The target is a DUF4325 domain-containing protein from Gammaproteobacteria.

Target sequence: MTKKVVNIDLKKLTGRVFVGRSNGQAARKHFKLDQYSPKENILVFLVPNDTISINSSFFLGLFGRDVQNIGDFKKFFNYVDISKVDERFKEQLQVAVKRSLGSSNYGL

Starting nanobody, numbered sequentially along the chain: EVQLVESGGGLVQAGDSLRLSCTASGRTSSSDNIAWFRQAPGKEREFVSVIYRFIDEGDYADSVRGRFSISADSAKNTVYLQMNSLKPEDTAVYYCAVDGFNSLGEVSELEAYDHWGQGTQVTVSS

In silico complex, binder last:
Amino acid sequence: MTKKVVNIDLKKLTGRVFVGRSNGQAARKHFKLDQYSPKENILVFLVPNDTISINSSFFLGLFGRDVQNIGDFKKFFNYVDISKVDERFKEQLQVAVKRSLGSSNYGL
Amino acid sequence: EVQLVESGGGLVQAGDSLRLSCTASGRTSSSDNIAWFRQAPGKEREFVSVIYRFIDEGDYADSVRGRFSISADSAKNTVYLQMNSLKPEDTAVYYCAVDGFNSLGEVSELEAYDHWGQGTQVTVSS
């Protein structure tokens, strides 16, 4: 295993409400995610236990570029590891990725 | 309910600096973005700068990047716009605005913002 593990840890931020695509995009710049790649890295996504809410728009603002560039549900979650995210949030993040991958020509 | 009060406007000469303040009263969340817009006579209101309070970082319109800087003082519930190297083209009424976490628009769009201040006049003479 030659990939480097990087923690993307929301507890380093001041808020506990993580909503909105623009906020997700700003967080992407804050964590400097463009410097990482699926070939070299695994991004472990960490959401603090005291998080009030996180929505799909925030998650896709943060990682949506990687969803589109990778283009595959399983390969995306091999790159962005959500295994440590509380179960109460995990399903909606998975659904967000599935919908993002299928929005162009999925249900046709 | 959120209310915003701008201050710090005035008449200055080209090359001068000004600092605008936007003080919020009422409850806001750190996920709410606070922005500055401006409106010159006969023009539409245009984006100037935004601060993402949840990460304490700003972004800027290209016309002001490198000259203006935005910051926040959470203890005072106040956002500042430091305007350096002012030009006559910066003459406008400056408005602060706050979006809600329900915003659907881009931060540079007027529609992203739920509440607006009354504005403060900045006049830059040549």

Nothing here is measured in a lab: every structure and every outcome is a computer prediction.

How does the nanobody with F54Y and E106Y fare against the target, compared with the starting baseline?

Prediction: It fares far worse. In the baseline, F54 in CDR2 rests against the target's L13, N23, A27 and F58 and pairs its backbone with T14, while E106 in CDR3 makes no lasting contact. The variant cannot be placed reliably on the target, so neither change can be singled out. Both are dropped.

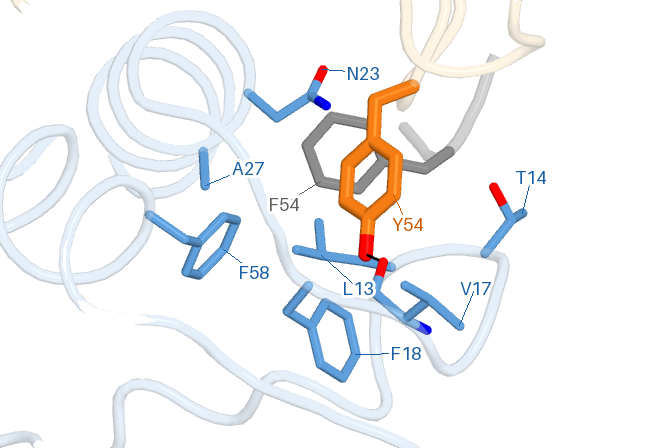
F54Y beside the target's L13, N23, A27 and F58, with the old side chain gray, the new one orange and target residues blue. Throughout, dashed lines are the polar contacts of just the one model drawn; some don't hold up in repeat predictions, and the text doesn't count them.

Is L104D predicted to improve binding?

Prediction: Yes, greatly. The CDR3 leucine only grazes the target's R21. Aspartate lies against R21, hydrogen-bonds to it through its own backbone and also bonds to the target's S57. Elsewhere, the binder's N33 gains a hydrogen bond to S22, and its N102 meets V19. A short, acidic side chain plausibly suits this polar, positively charged spot better than a greasy one. L104D enters the baseline.

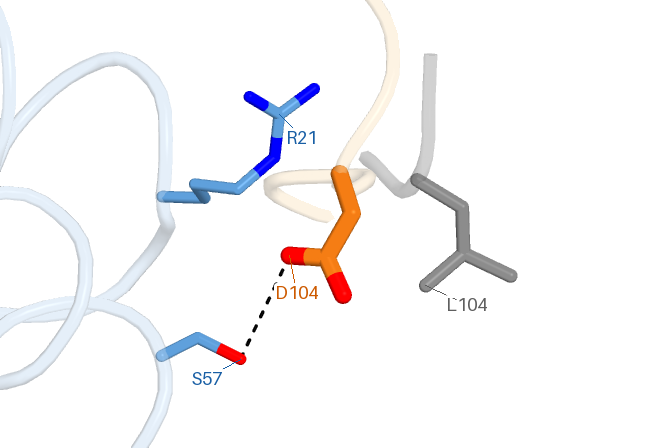
L104D with the target's R21 and S57.

What happens to predicted binding with I55L and D104T?

Prediction: It likely goes down. In CDR2, leucine keeps isoleucine's contacts with the target's L13, A26 and H30 and adds A27. Threonine at 104 retains the backbone bond to R21 but loses the packing against it and the bond to S57, and the contacts gained by the binder's N33 and N102 vanish. The losses point toward D104T, though the trial does not separate the changes. Neither is kept.

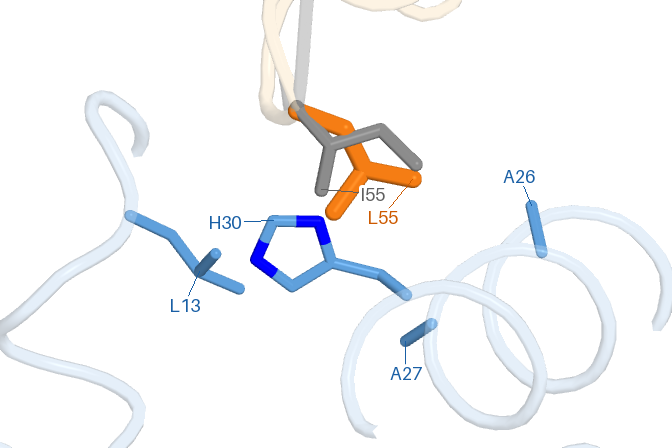
I55L with the target's L13, A26, A27 and H30.

How does the I55T variant compare with the baseline?

Prediction: It fares much worse. Threonine still touches the target's H30 but no longer reaches L13 or A26, and the neighboring binder residue F54 loses A27. A smaller, more polar side chain probably leaves this hydrophobic patch underfilled. I55 stays.

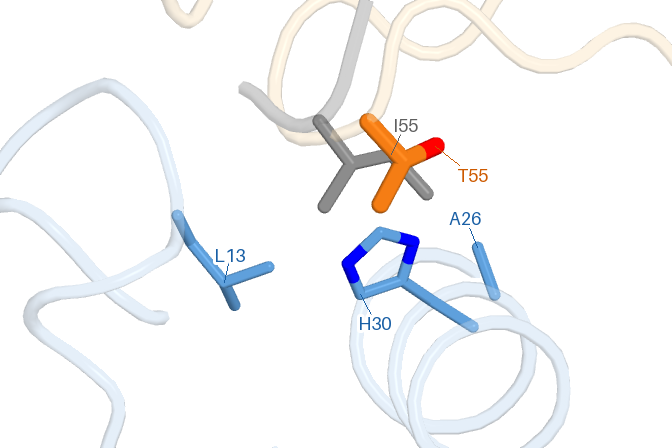
I55T with the target's L13, A26 and H30.

Are F54G and N102H expected to improve binding?

Prediction: No, they make it far worse. Glycine removes the ring that sits among the target's L13, N23, A27 and F58, and the nanobody shifts, leaving position 54 just brushing R88. Histidine at 102, in CDR3, gives up the target's V19 for faint contact with R21 and S57. The binder's S31, I55 and E57 lose contacts too. Removing the ring is a plausible cause, but it is not isolated. Both changes are discarded.

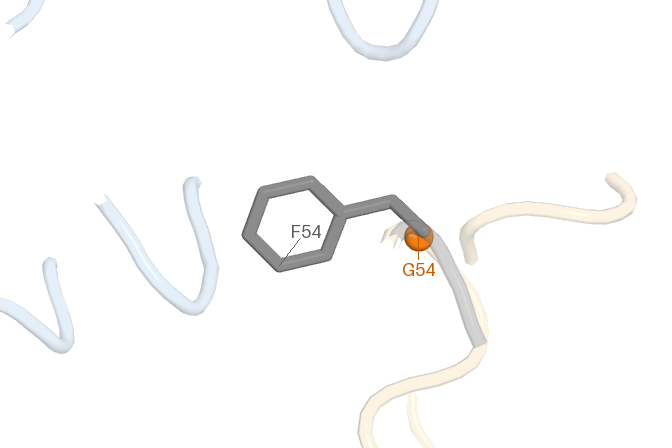
F54G, with the old binder laid onto the new pose and no target residue near enough to draw.

What happens to modelled binding in the Y52F variant?

Prediction: It likely stays put. Tyrosine and phenylalanine at this CDR2 position both lean on the target's A26. They differ only by a hydroxyl group, which apparently adds little here. The baseline keeps Y52.

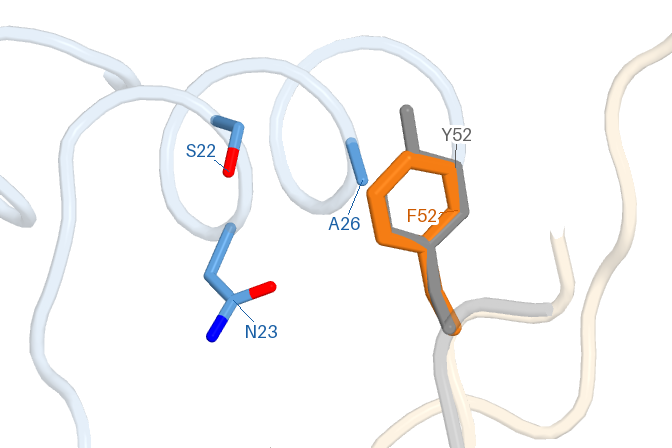
Y52F with the target's S22, N23 and A26.

How does the variant with Y52W and G105L fare against the baseline?

Prediction: It fares worse, despite new contacts. Tryptophan keeps the target's A26, reaches N23 and hydrogen-bonds to S22. Leucine at 105, in CDR3, only skims S22, where glycine skims R21 as well. The binder's S31 trades its bond to N23 for one to the V17 backbone, and its N33 and N102 lose S22 and V19. Added bulk at either position may unsettle the loops. Neither change is carried forward.

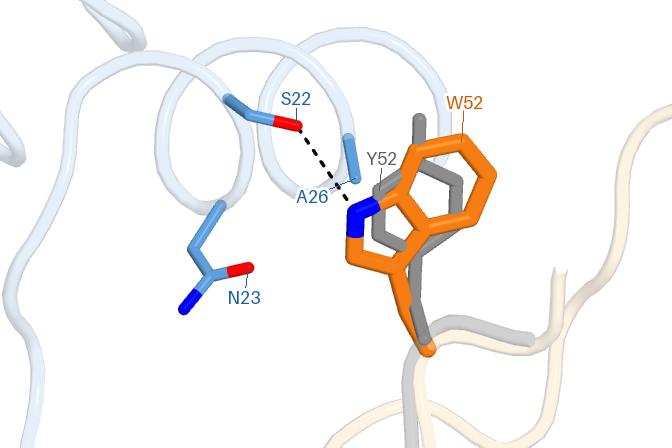
Y52W with the target's S22, N23 and A26.

Do S29L and G105Q improve predicted binding?

Prediction: No, they make it worse. In CDR1, S29 lightly touches the target's V17, and leucine finds no stable partner. Q105 gains a backbone hydrogen bond to the target's S22, and the binder's F54 gains one with G15. However, the binder's S31 and N33 lose bonds to N23 and S22, and D104 stops packing against R21. Glycine's flexibility may help seat D104, but it is never replaced alone. The baseline stands.

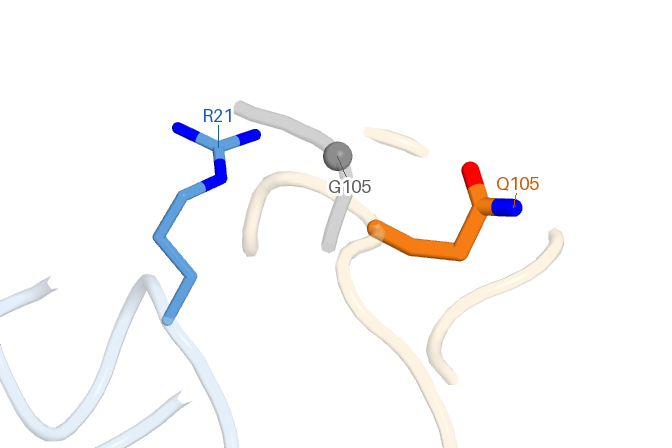
G105Q with the target's R21.

What is expected to happen to binding with E57L?

Prediction: It likely drops sharply. The CDR2 glutamate both lies against the target's H30 and hydrogen-bonds to it. With leucine, no dependable complex emerges, so there are no new contacts to compare. Leucine's side chain cannot form that bond, which suggests that H30 needs a polar partner here. E57 stays.

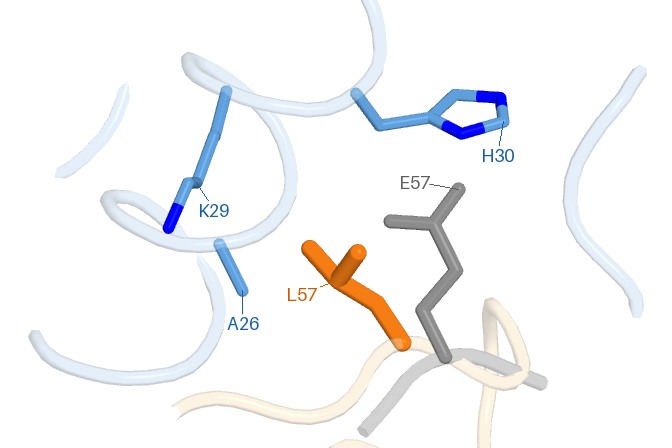
E57L with the target's A26, K29 and H30.

How does D59F compare with the baseline?

Prediction: It fares worse. Both aspartate and phenylalanine at this CDR2 position only brush the target's K29. Elsewhere, the binder's S31, Y52 and F101 gain contacts while N33 and N102 lose some, so the contacts give no clear explanation. Losing a negative charge near a lysine may be the cost. D59 is retained.

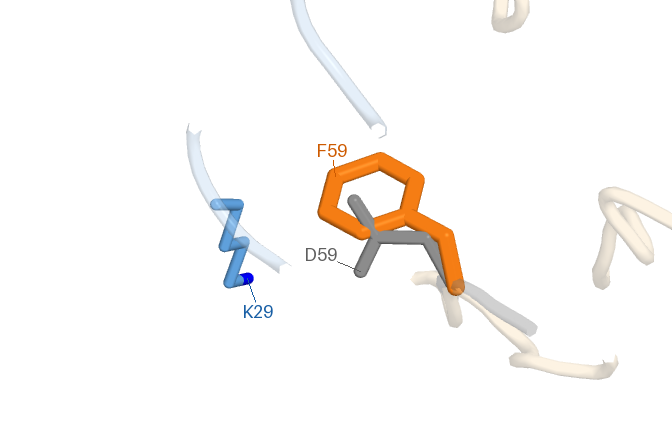
D59F with the target's K29.

Is N33D predicted to strengthen binding?

Prediction: No, it weakens it greatly. The CDR1 asparagine hydrogen-bonds to the target's S22 and N23, whereas aspartate scarcely touches either. The two are almost the same size, but aspartate is charged and cannot donate a side-chain hydrogen bond, so the neutral amide seems to be what matters. N33 stays.

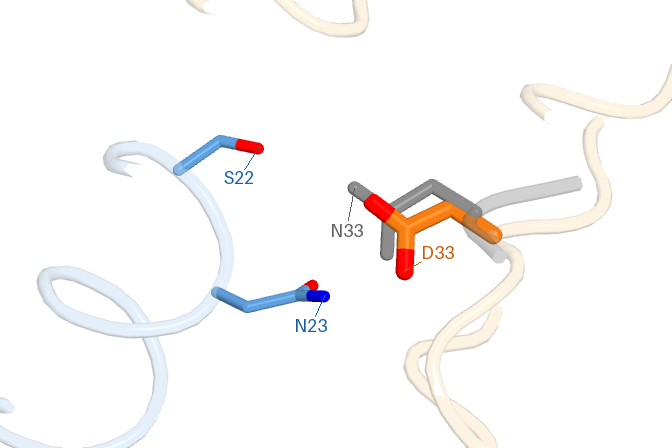
N33D with the target's S22 and N23.

What happens to computed binding in the D104Q variant?

Prediction: It likely falls. Glutamine holds none of aspartate's contacts with the target's R21 and S57, and the binder's N33 and N102 again lose S22 and V19. Taken with leucine and threonine, this suggests that polarity alone is not enough at 104: short reach and negative charge both may count. D104 remains.

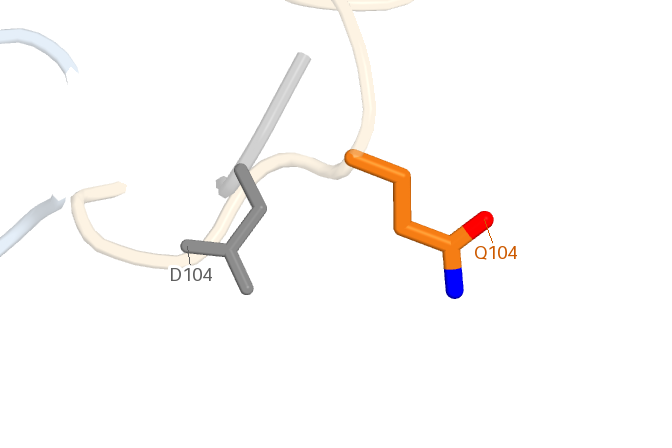
D104Q, with the old binder laid onto the new pose and no target residue near enough to draw.

How does the D99K variant fare relative to the baseline?

Prediction: It fares better. The CDR3 aspartate has no consistent partner on the target, but the longer lysine reaches S22 and hydrogen-bonds to it, while the binder's N33 gives up its own bond there. The binder's F101 takes over from N102 against V19, and its D59 forms a salt bridge with K29. These gains apparently outweigh two drawbacks: the binder's I55 loses H30, and its R65 comes close to the like-charged K29. D99K joins L104D in the baseline.

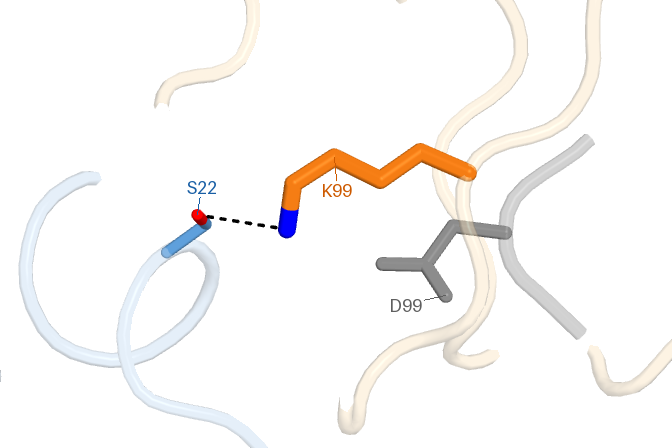
D99K with the target's S22.

Do Y52M and I55Y improve modelled binding?

Prediction: No, they make it much worse. In the baseline, Y52 rests on the target's A26, and I55 on L13 and A26. Swapping the first ring for a flexible chain while adding a ring at the second position leaves no trustworthy arrangement of the complex. Either change could spoil the fit of CDR2, and both are dropped.

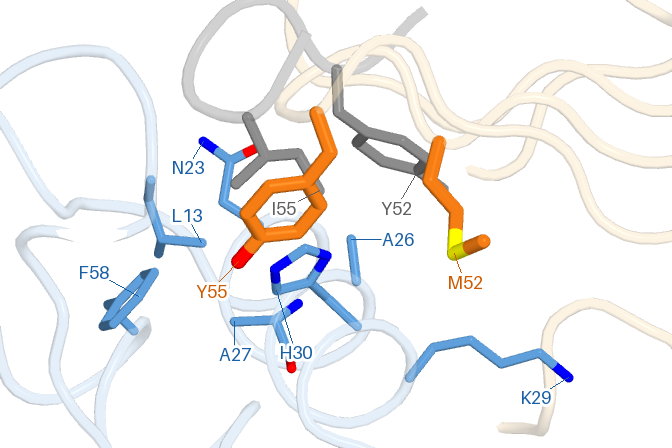
I55Y and Y52M with target residues including L13, A26, A27 and H30.

What happens to predicted binding with D59N?

Prediction: It likely goes down. Asparagine keeps aspartate's shape but lacks its charge, and the salt bridge with the target's K29 fades to a glancing touch. The binder's D104 also loses its backbone bond to R21, though its S31 gains a bond to the V17 backbone. With both neutral replacements faring worse, charge looks like the useful feature at 59. D59 stays.

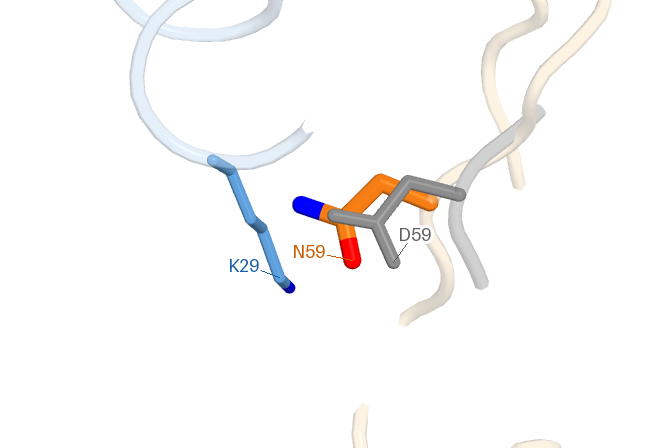
D59N with the target's K29.

How does S31D compare with the baseline?

Prediction: It fares worse. This CDR1 position keeps its backbone hydrogen bond to the target's N23, and aspartate adds contact with V17 and V19. Those are hydrophobic neighbors, so the new contact may partly bury a charge with nothing to balance it. The baseline keeps S31.

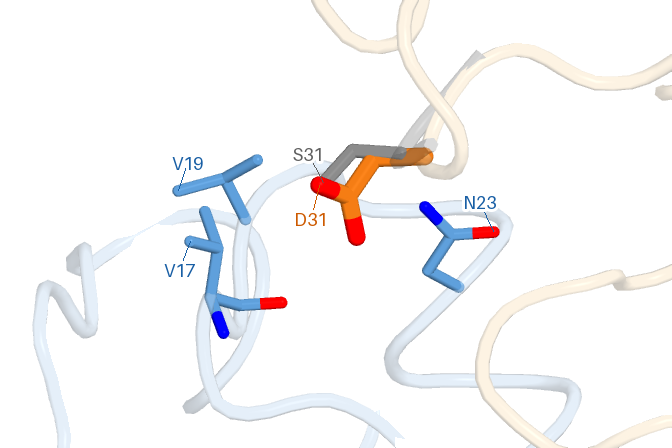
S31D with the target's V17, V19 and N23.

Is I55Y on its own expected to improve binding?

Prediction: No, it makes binding far worse. Tyrosine keeps isoleucine's contacts with the target's L13 and A26 and adds a backbone hydrogen bond to T14. Next door, however, the binder's F54 loses A27 and F58. The large ring probably crowds its neighbor out of place, which could also account for the result with Y52M. I55 is retained.

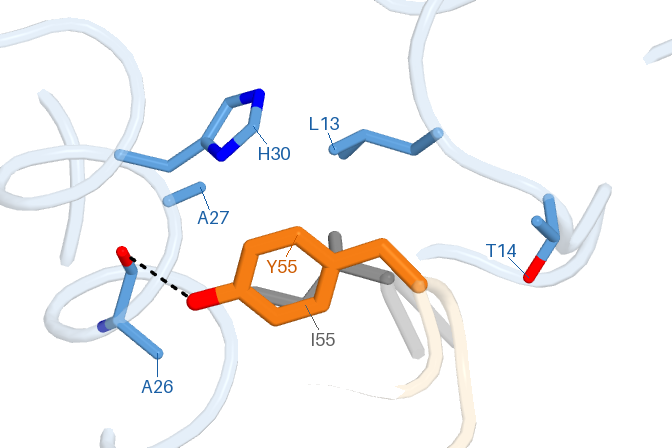
I55Y with the target's L13, T14, A26, A27 and H30.

What happens to modelled binding with F54Y alone?

Prediction: It likely declines. Tyrosine preserves the backbone bonds with the target's T14 and G15 and the packing on L13, N23 and F58. It adds hydrogen bonds to the backbone of N23 and A27, but no longer packs against F18 or A27. This largely hydrophobic pocket seems to prefer a plain ring even when a hydroxyl can find partners. F54 stays.

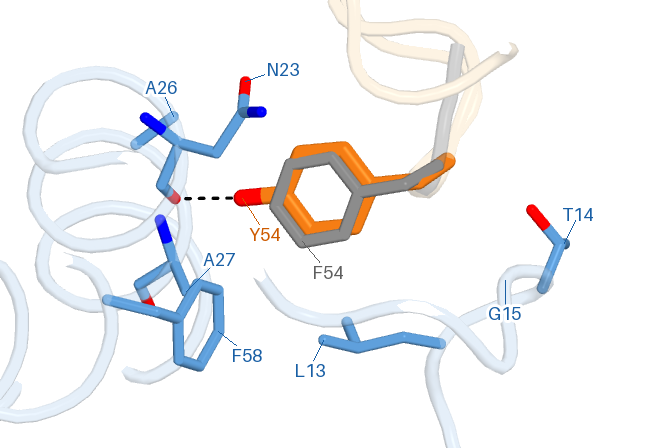
F54Y with the target's L13, T14, G15, N23, A27 and F58.

How does the variant with Y52F and I55L fare against the baseline?

Prediction: It fares better. Phenylalanine maintains tyrosine's contact with the target's A26, while leucine extends isoleucine's contacts from L13 and A26 to A27 and H30. Branching farther from the backbone may let leucine cover this helix more fully. Y52F is about neutral on an earlier baseline, which hints that I55L supplies the gain, but I55L is never tried alone. Both changes are kept.

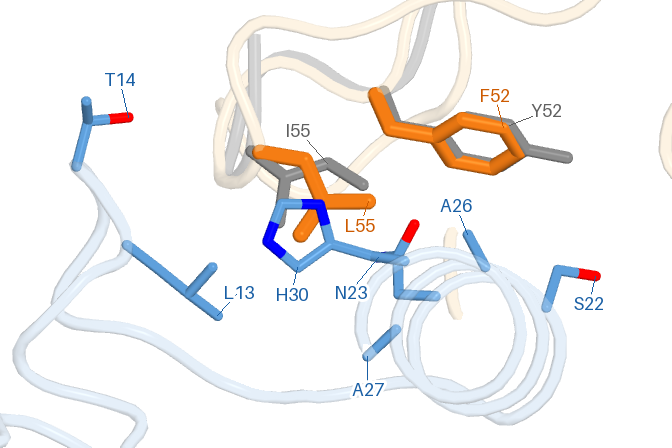
I55L and Y52F with target residues including L13, A26, A27 and H30.

Which design comes out best overall?

The nanobody carrying Y52F, I55L, D99K and L104D is predicted to bind far better than the starting design, with a confidently modelled interface.

Final sequence: EVQLVESGGGLVQAGDSLRLSCTASGRTSSSDNIAWFRQAPGKEREFVSVIFRFLDEGDYADSVRGRFSISADSAKNTVYLQMNSLKPEDTAVYYCAVKGFNSDGEVSELEAYDHWGQGTQVTVSS

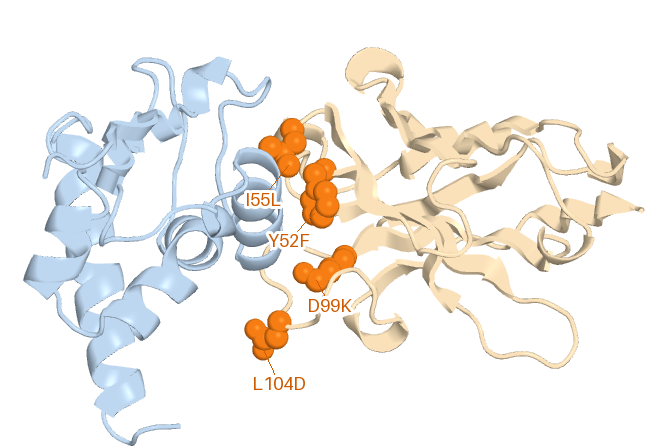
The whole final complex, with the target pale blue, the binder pale orange and the side chains that differ from the start as orange spheres.

What does this target want from a binder?

The predictions favor a closely fitted hydrophobic center in CDR2. Phenylalanine at 54 sits among the target's L13, F18, N23, A27 and F58, with its backbone bonded to T14 and G15. Beside it, a medium-sized aliphatic residue at 55, leucine in the best design, covers L13, A26, A27 and H30. Phenylalanine or tyrosine at 52 rests on A26, and CDR3 adds F101 against V19 and G20.

Around that center, they favor specific polar partners: glutamate at 57 for the target's H30, aspartate at 59 for K29, asparagine at 33 and serine at 31 for N23, lysine at 99 for S22, and aspartate at 104 near R21. The binder's E106 also forms a salt bridge with R21 in the final model, though it is never changed alone.

The predictions disfavor a hydroxyl on the ring at 54, a small polar or large aromatic residue at 55, negative charge at 31 or 33, and neutral replacements for the acids at 57, 59 and 104. Replacing the binder's G105 is also suspect, though only on the evidence of paired changes. An added contact is not enough in itself, since several variants gain one and still fare worse.